Minibinder variants against a plasmid stabilization system protein

The target was a plasmid stabilization system protein from Hyphomicrobiales.

Target sequence: MKKVVYSKSSVKLLRRLAANDAKRIVSKVEQYASDPKSLGNNVKPLTGSPYIRLRVGDWRVIMDDQGVVLDIIKIGSRGSVYE

Starting binder sequence: DFEADYPGGVNISVSVRRSARGADVLLVVSHEVAPDRARIYFYVMFFPKAQASKENIRRRVEAQARRGLRALNVPGLGDVKVDLQ

Co-folded model of the target and the binder:
């Protein structure tokens, strides 16, 4: 299982979300950390960067998979996460 | 709602959202392990309306926060106090 670390902004967003949304996001991040392939089409590389995007419902998680470490860069809604 | 910083880059945050069904409670324990990077312990609790008193929520959250500090391997913070309003 990869070691998961979150940016401060990601932690602040998780604290503001409805509990069920935050639970789904964290659960899917931990699923990726244990078995990246299990998430299928919800995981895609971001063209032109080392980052990958995890889709969780209407939420997107931008991650840097460094192998042993999974670095959570940003969490946002579908329309805002890339800004 | 409750948020507190502790020594060693540890933060404990509790959000309470009340509804006709009761209270949804979100506990986030974070431990800064590098600049702008934290490991987190995340836990969600639901209290039916009859059991959603401030005192009951506080007691349960304190117990769970101590478990979170253990899960993150944060030494010396076994005496967490949570002061919900």
């Amino acid at each position: 299982m990869k070691k998961v670390v979150y940016s401060k902004s990601s932690v602040k967003l998780l604290r503001r979300l409805a509990a069920n949304d935050a639970k789904r996001i964290v659960s899917k991040v931990e699923q990726y950390a244990s078995d990246p392939k299990s998430l299928g089409n919800n995981v895609k590389p971001l063209t032109g960067s080392p980052y990958i995007r995890l889709r969780v419902g209407d939420w997107r998680v931008i991650m840097d998979d460094q192998g042993v470490v999974l670095d959570i860069i940003k969490i946002g809604s579908r329309g805002s996460v890339y800004e | 709602d409750f948020e507190a910083d502790y020594p060693g880059g540890v933060n404990i945050s509790v959000s309470v959202r009340r509804s006709a069904r009761g209270a949804d409670v979100l506990l986030v324990v974070s431990h800064e392990v590098a600049p702008d990077r934290a490991r987190i312990y995340f836990y969600v609790m639901f209290f039916p309306k009859a059991q959603a008193s401030k005192e009951n929520i506080r007691r349960r959250v304190e117990a769970q926060a101590r478990r979170g500090l253990r899960a993150l391997n944060v030494p010396g913070l076994g005496d967490v106090k949570v002061d919900l309003q």

All structures and binding outcomes below came from a computer model's assessment of the interface, and none was measured.

The first variant changed binder alanine 38 to phenylalanine. Ala38, in the fourth strand, made only a backbone-to-backbone hydrogen bond with target Tyr6. The variant was predicted to bind better and became the incumbent. Phe38 kept that bond and packed against target Ser7, Lys8 and Val11, while binder Asp36 gained contact with target Ser7 and binder Ile40 lost contact with target Val11. The ring probably covered surface that a methyl group could not reach.

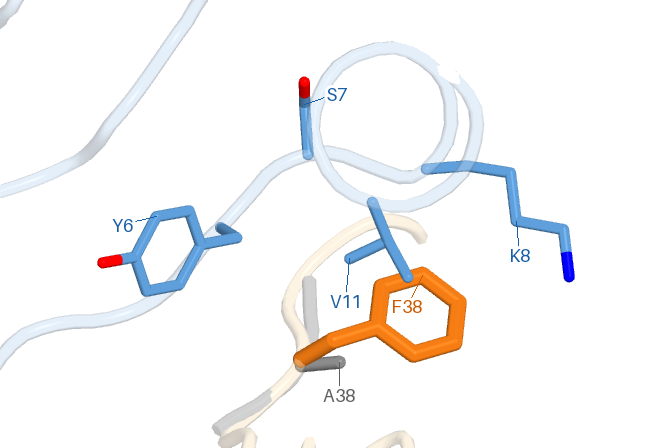
Alanine 38 to phenylalanine, with the old side chain in gray, the new one in orange, and target Tyr6, Ser7, Lys8 and Val11 in blue. In every panel, a dashed line is a polar contact in that particular model; the text follows the consensus of the predictions, so the two can differ.

Further along that strand, isoleucine 40, which rested against target Tyr6, was changed to phenylalanine. The calculation strongly disfavored this replacement, and it was dropped. No reliable bound arrangement emerged, so there were no new contacts to interpret. A rigid aromatic ring may have been too large for the space.

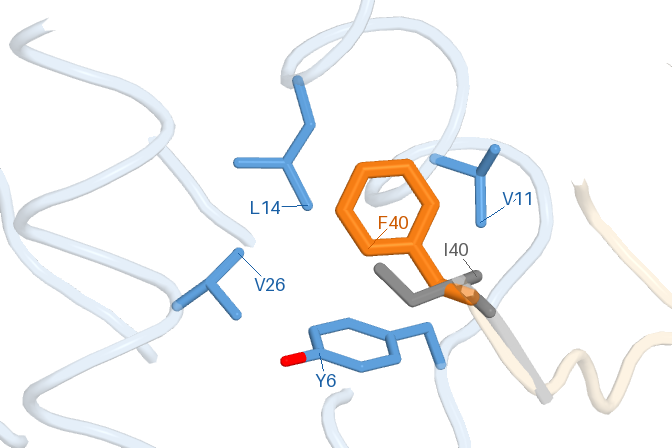
Isoleucine 40 to phenylalanine, with target Tyr6, Val11, Leu14 and Val26.

The next variant changed aspartate 36 to histidine and arginine 37 to tyrosine. Asp36, in a loop, touched target Ser7 and hydrogen-bonded to the backbone of target Lys8. Arg37, in the fourth strand, lay against target Val5 and formed a salt bridge with target Asp71. The pair was predicted to bind far more weakly and was discarded. His36 made a backbone-to-backbone hydrogen bond with Lys8, and Tyr37 touched Val5, Ser7 and Asp71 without a salt bridge. Binder Leu26 also lost contact with target Arg15. Two neighboring rings may have shifted how the binder sat, though neither could be blamed alone.

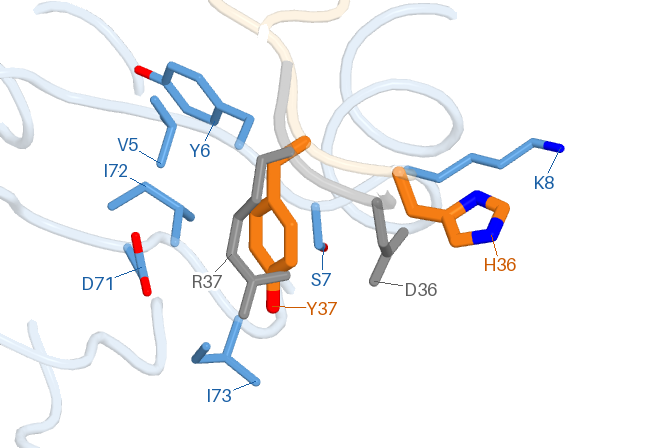
Aspartate 36 to histidine and arginine 37 to tyrosine, with target residues including Val5, Ser7, Lys8 and Asp71.

Aspartate 83, a binder loop residue with no consistent target contact, was changed to glutamate. Predicted binding was essentially unchanged, and the incumbent stayed. Glu83 did not engage the target either, as might be expected for a conservative replacement away from the interface.

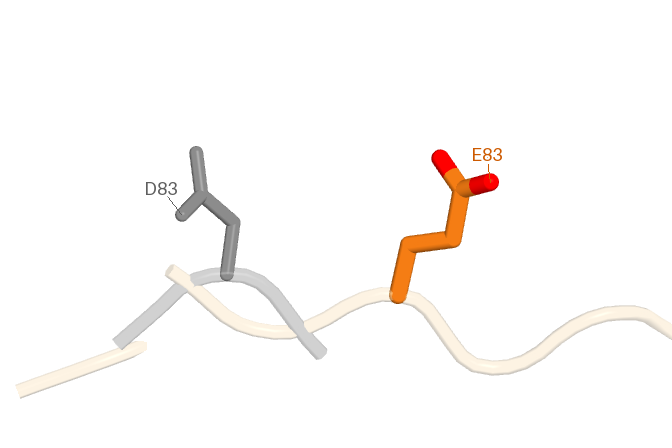
Aspartate 83 to glutamate, with the old binder overlaid on the new pose and no target residue near enough to draw.

In the fourth strand, phenylalanine 42 was changed to tryptophan. Phe42 sat against Ala22, Lys23 and Val26 of a target helix. This replacement was predicted to impair binding severely and was not kept. Trp42 touched target Leu14 and Val26 but gave up Ala22 and Lys23. Binder Ser13 and Leu26 both lost target Arg15, although binder Ile40 regained target Val11. The larger ring seemed to fit only by disturbing the surrounding interface.

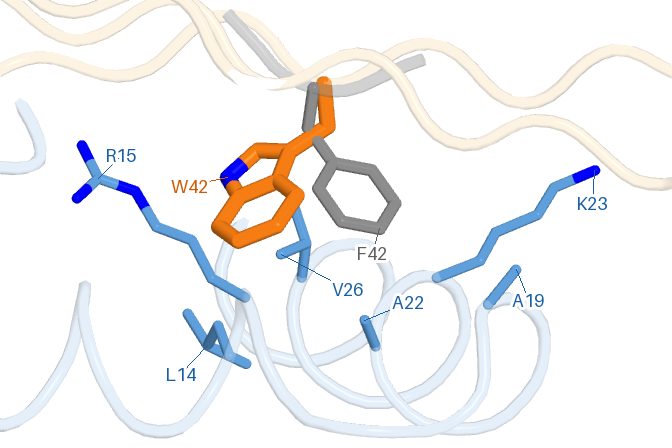
Phenylalanine 42 to tryptophan, with target Leu14, Arg15, Ala19, Ala22, Lys23 and Val26.

Another variant combined glutamate 3 to aspartate with phenylalanine 42 to proline. Glu3, in the first strand, formed a salt bridge with target Arg15, and Phe42 touched target Ala22, Lys23 and Val26. The calculation found little difference, leaving the incumbent in place. Asp3 preserved the salt bridge, while Pro42 reached only Val26. Binder Leu26 now met target Ala19 and Ala22, and binder Arg17 met target Ala18. A closer approach by these neighboring strands may have offset the missing ring.

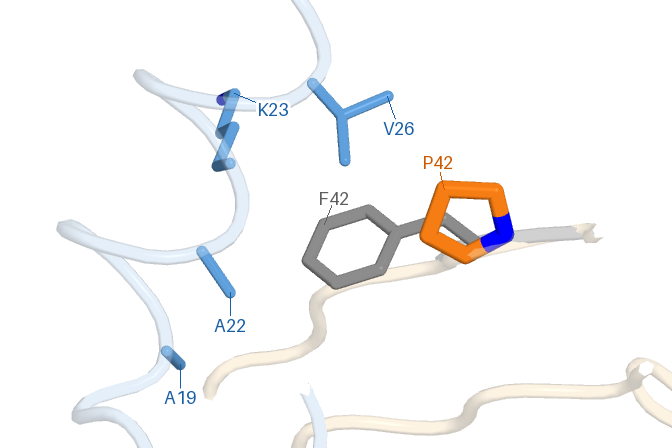
Phenylalanine 42 to proline, with target Ala19, Ala22, Lys23 and Val26.

Binder isoleucine 40, still in contact with target Tyr6, was then changed to valine. The variant was predicted to bind worse, so isoleucine stayed. Val40 also touched Tyr6, and the contacts did not explain the decline. Together with the phenylalanine result, it suggested a space that valine underfilled and a ring overfilled.

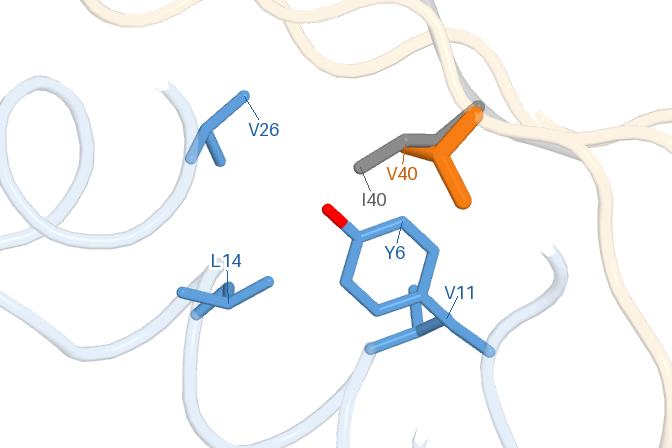
Isoleucine 40 to valine, with target Tyr6, Val11, Leu14 and Val26.

The following replacement was phenylalanine 38 to serine. Besides its backbone bond with target Tyr6, Phe38 covered target Ser7, Lys8 and Val11. The change was expected to hurt binding and was set aside. Ser38 retained only the backbone bond. Binder Glu32 gained a salt bridge with target Lys8, and binder Leu26 lost target Arg15. Like alanine, serine was probably too small to cover this patch, and the new charge pair apparently did not compensate.

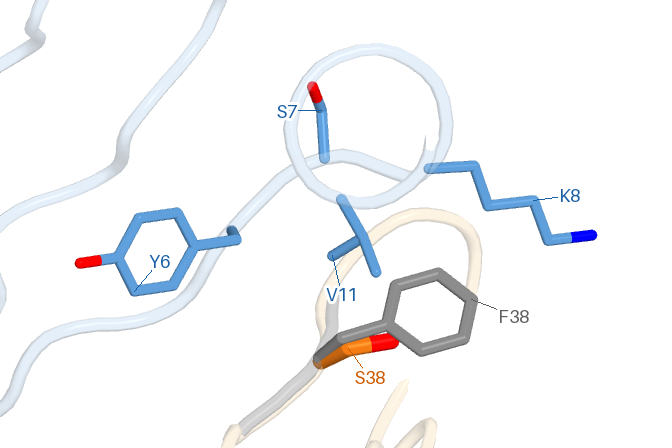
Phenylalanine 38 to serine, with target Tyr6, Ser7, Lys8 and Val11.

Binder glutamate 3, the salt-bridge partner of target Arg15, was changed to tryptophan. This variant was predicted to bind about as well as the incumbent and was not adopted. Trp3 had no lasting contact with the target. The lost bridge therefore seemed to contribute little, as is common for charge pairs that compete with water.

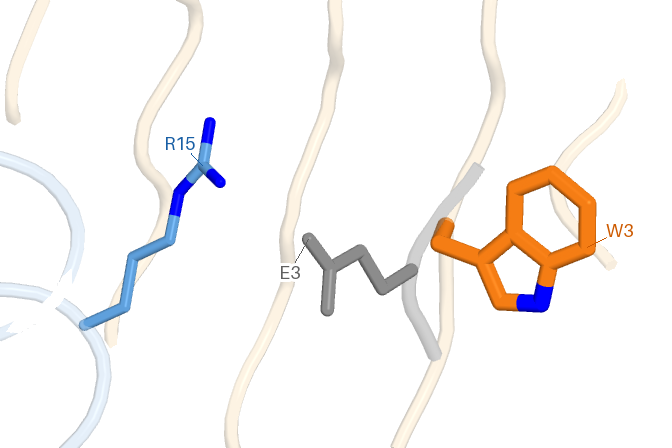
Glutamate 3 to tryptophan, with target Arg15.

Two fourth-strand replacements came together next, arginine 39 to valine and phenylalanine 42 to leucine. Arg39 only grazed target Val4 and Val5, whereas Phe42 packed against target Ala22, Lys23 and Val26. The combination was predicted to bind more tightly and became the incumbent. Val39 lightly brushed target Lys3, Val4 and Val5. Leu42 kept the ring's partners, and binder Leu26 gained target Ala19 and Ala22, as it had in the proline variant. A smaller residue at 42 may have let the target helix settle closer, and valine suits a strand, but their contributions could not be separated.

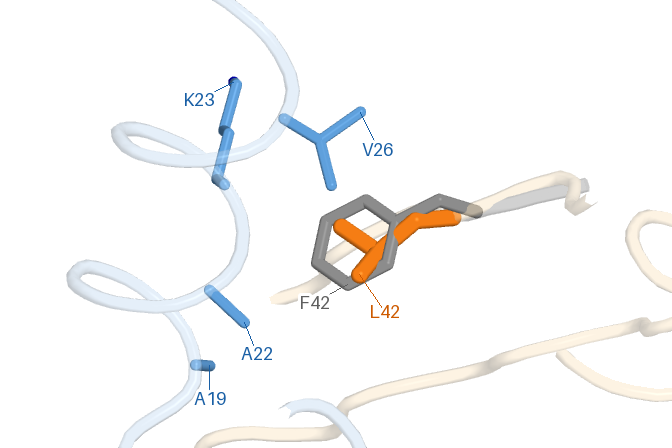
Phenylalanine 42 to leucine, with target Ala19, Ala22, Lys23 and Val26.

On this background, serine 30 was changed to aspartate and valine 44 to threonine. Ser30, in the third strand, had marginal contact with target Val11 and Arg15, and Val44, in the fourth, lay against target Ala19 and Lys23. The pair was expected neither to help nor to hurt, and was not carried forward. Asp30 packed against Val11 and formed a salt bridge with Arg15, while Thr44, similar in shape to valine, kept the same partners. The cost of removing water from polar groups may have canceled any benefit from the bridge.

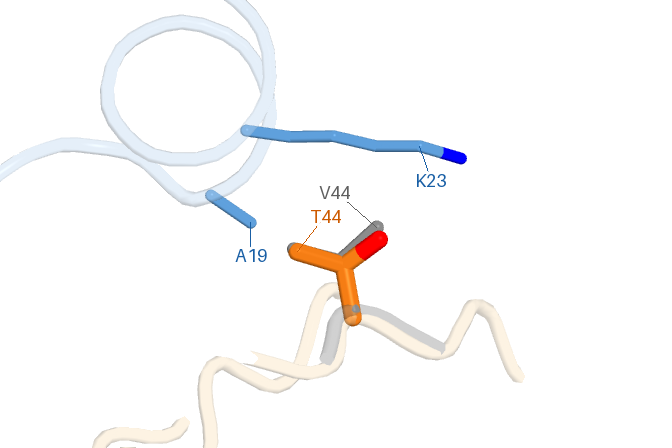
Valine 44 to threonine, with target Ala19 and Lys23.

Binder phenylalanine 38, which by now packed against target Tyr6 as well as Ser7, Lys8 and Val11, was changed to methionine. The calculation had no clear preference, and phenylalanine remained. Met38 held the backbone bond and all of that packing except Ser7, and binder Glu32 formed a salt bridge with target Lys8. The position appeared to need hydrophobic bulk, though not necessarily a ring.

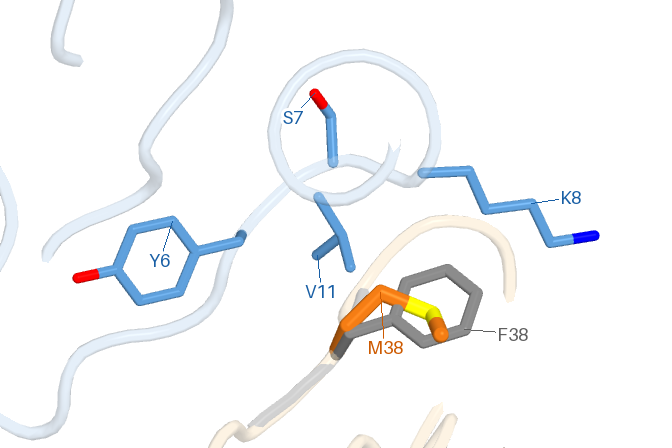
Phenylalanine 38 to methionine, with target Tyr6, Ser7, Lys8 and Val11.

Asparagine 11 to glutamate was paired with isoleucine 40 to leucine. Asn11, in the second strand, hydrogen-bonded to target Arg15, and Ile40 touched target Tyr6. Predicted binding stayed about level, so neither replacement was retained. Glu11 formed a salt bridge with Arg15 as binder Glu3 lost its own, and Leu40 touched target Tyr6 and Val11. Plausibly one bridge simply replaced another, while leucine supplied the same volume as isoleucine.

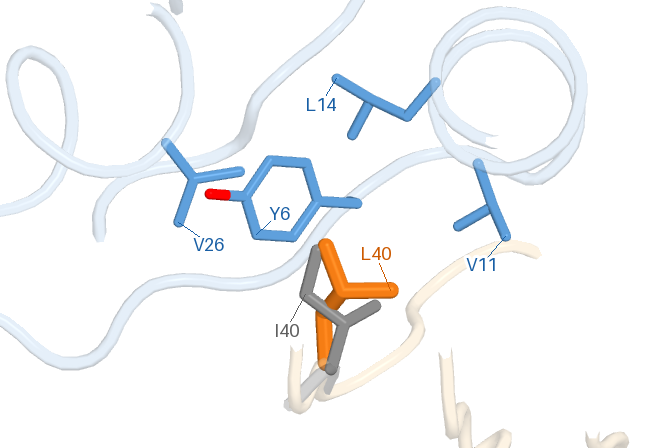
Isoleucine 40 to leucine, with target Tyr6, Val11, Leu14 and Val26.

At the binder's amino terminus, aspartate 1 was changed to glycine. Asp1 had no persistent contact with the target. The replacement was predicted to improve binding, and this variant became the incumbent. Gly1 had no such contact either, so the interface offered no explanation. An indirect effect of removing a charge or loosening the chain end was possible but speculative.

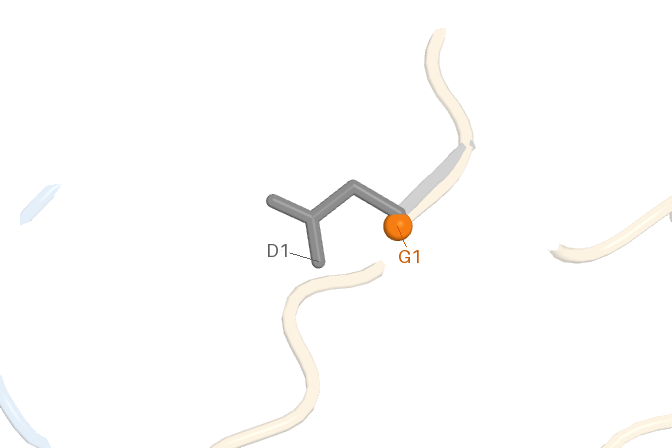
Aspartate 1 to glycine, with no target residue close enough to show.

Valine 25, a third-strand residue that only just reached target Ala19, was changed to phenylalanine. The calculation disfavored it, and valine was kept. Phe25 still only skimmed Ala19, while binder Leu42 lost contact with target Val26. The added bulk may have disturbed the binder's own packing without supplying useful interface.

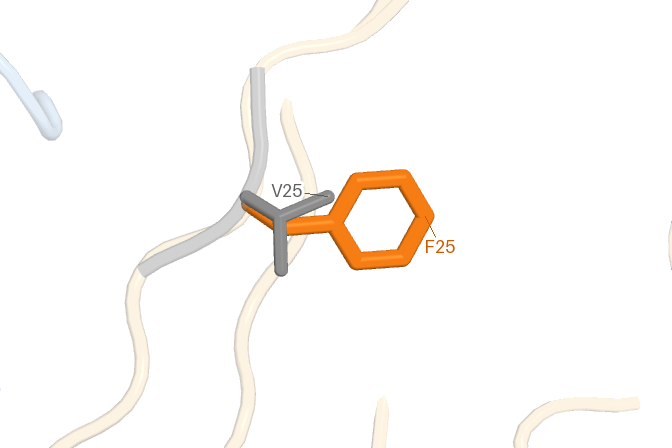
Valine 25 to phenylalanine, with no target residue within drawing range.

Binder arginine 37 was then changed to alanine. Arg37 lay against target Val5, hydrogen-bonded to target Gln66 and formed a salt bridge with target Asp71. The variant was predicted to bind much as before and did not displace the incumbent. Ala37 kept only the Val5 contact, so the polar interactions seemed dispensable. In hindsight, the large predicted decline with His36 and Tyr37 more likely reflected added bulk or the loss of Asp36 than the missing salt bridge.

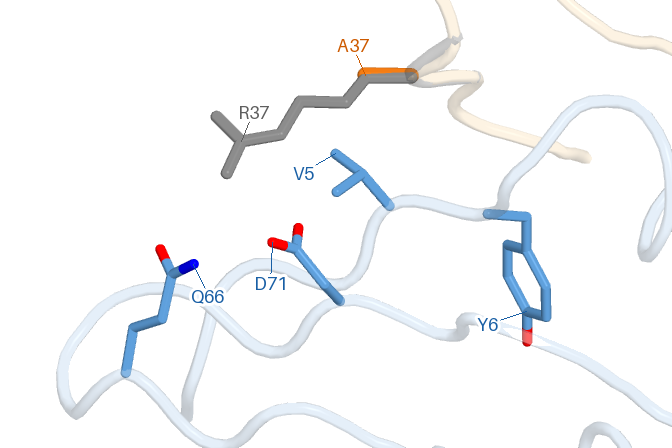
Arginine 37 to alanine, with target Val5, Tyr6, Gln66 and Asp71.

Binder glutamate 3, still paired with target Arg15, was changed to methionine. The predicted effect was negligible, and glutamate stayed. Met3 made only glancing contact with Arg15. This agreed with the tryptophan variant in suggesting that position 3 did not need a charge.

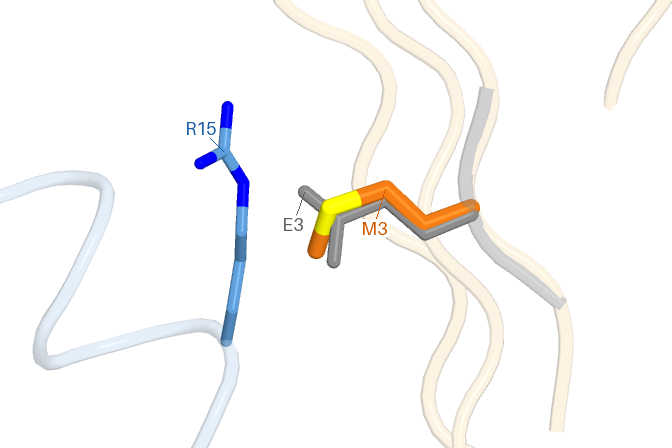
Glutamate 3 to methionine, with target Arg15.

Tyrosine 43 to alanine, in the fourth strand, was combined with proline 75 to tyrosine, in a loop. Neither original residue consistently touched the target. The pair was neither favored nor disfavored by the calculation, and the incumbent stood. The new residues also stayed off the interface, although binder Leu42 lost target Val26. That this loss was tolerated suggested it was not the whole explanation for the Phe25 result.

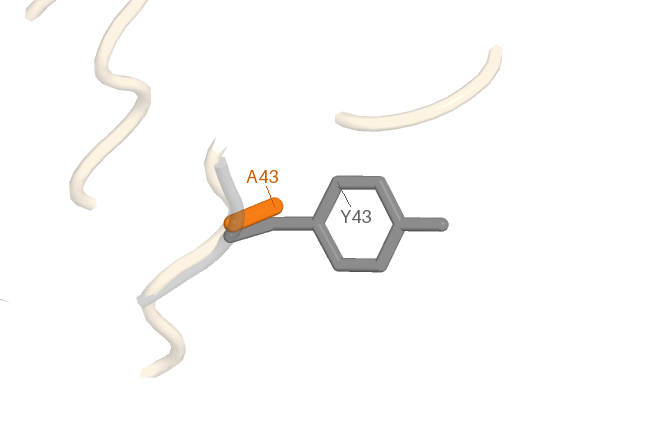
Tyrosine 43 to alanine, with no target residue near enough to appear.

The best design overall carried aspartate 1 to glycine, alanine 38 to phenylalanine, arginine 39 to valine and phenylalanine 42 to leucine. It was predicted to bind far better than the start, and its interface was modelled with confidence.

Final binder sequence: GFEADYPGGVNISVSVRRSARGADVLLVVSHEVAPDRFVIYLYVMFFPKAQASKENIRRRVEAQARRGLRALNVPGLGDVKVDLQ

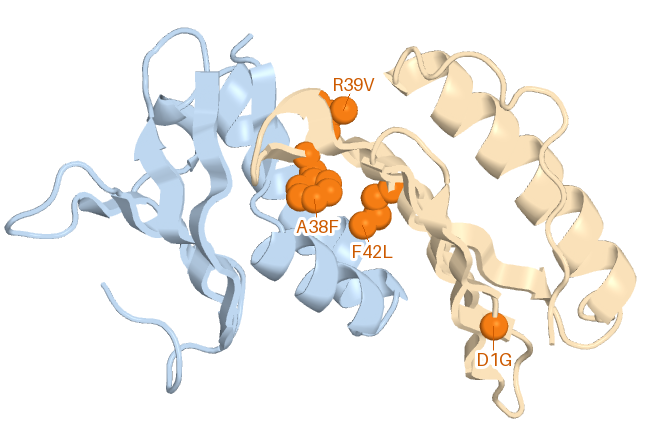
The whole final complex, with the target in pale blue, the binder in pale orange and the side chains that differ from the start as orange spheres.

Taken together, the predictions favored a binder whose fourth strand bonded to the backbone of target Tyr6 and presented hydrophobic side chains of well-matched size. Binder position 38 did best with a large one, phenylalanine or methionine, over target Lys8 and Val11. Position 40 suited a medium aliphatic residue against target Tyr6, either isoleucine or, judging from a paired replacement, leucine. At 42, leucine against target Ala22, Lys23 and Val26 was favored in combination with binder Val39, while binder Leu26 and Val44 completed the packing on that helix. Glycine at position 1 was also favored, for no evident structural reason.

Binder Glu3, Asn11, Ser13, Leu26, Val28 and Ser30 surrounded target Arg15, but variants that added or removed a salt bridge there changed predicted binding little, as did removing the bridge to target Asp71 with alanine. The calculation argued against small residues at binder position 38, valine or phenylalanine at 40, tryptophan at 42, phenylalanine at 25, and histidine at 36 together with tyrosine at 37.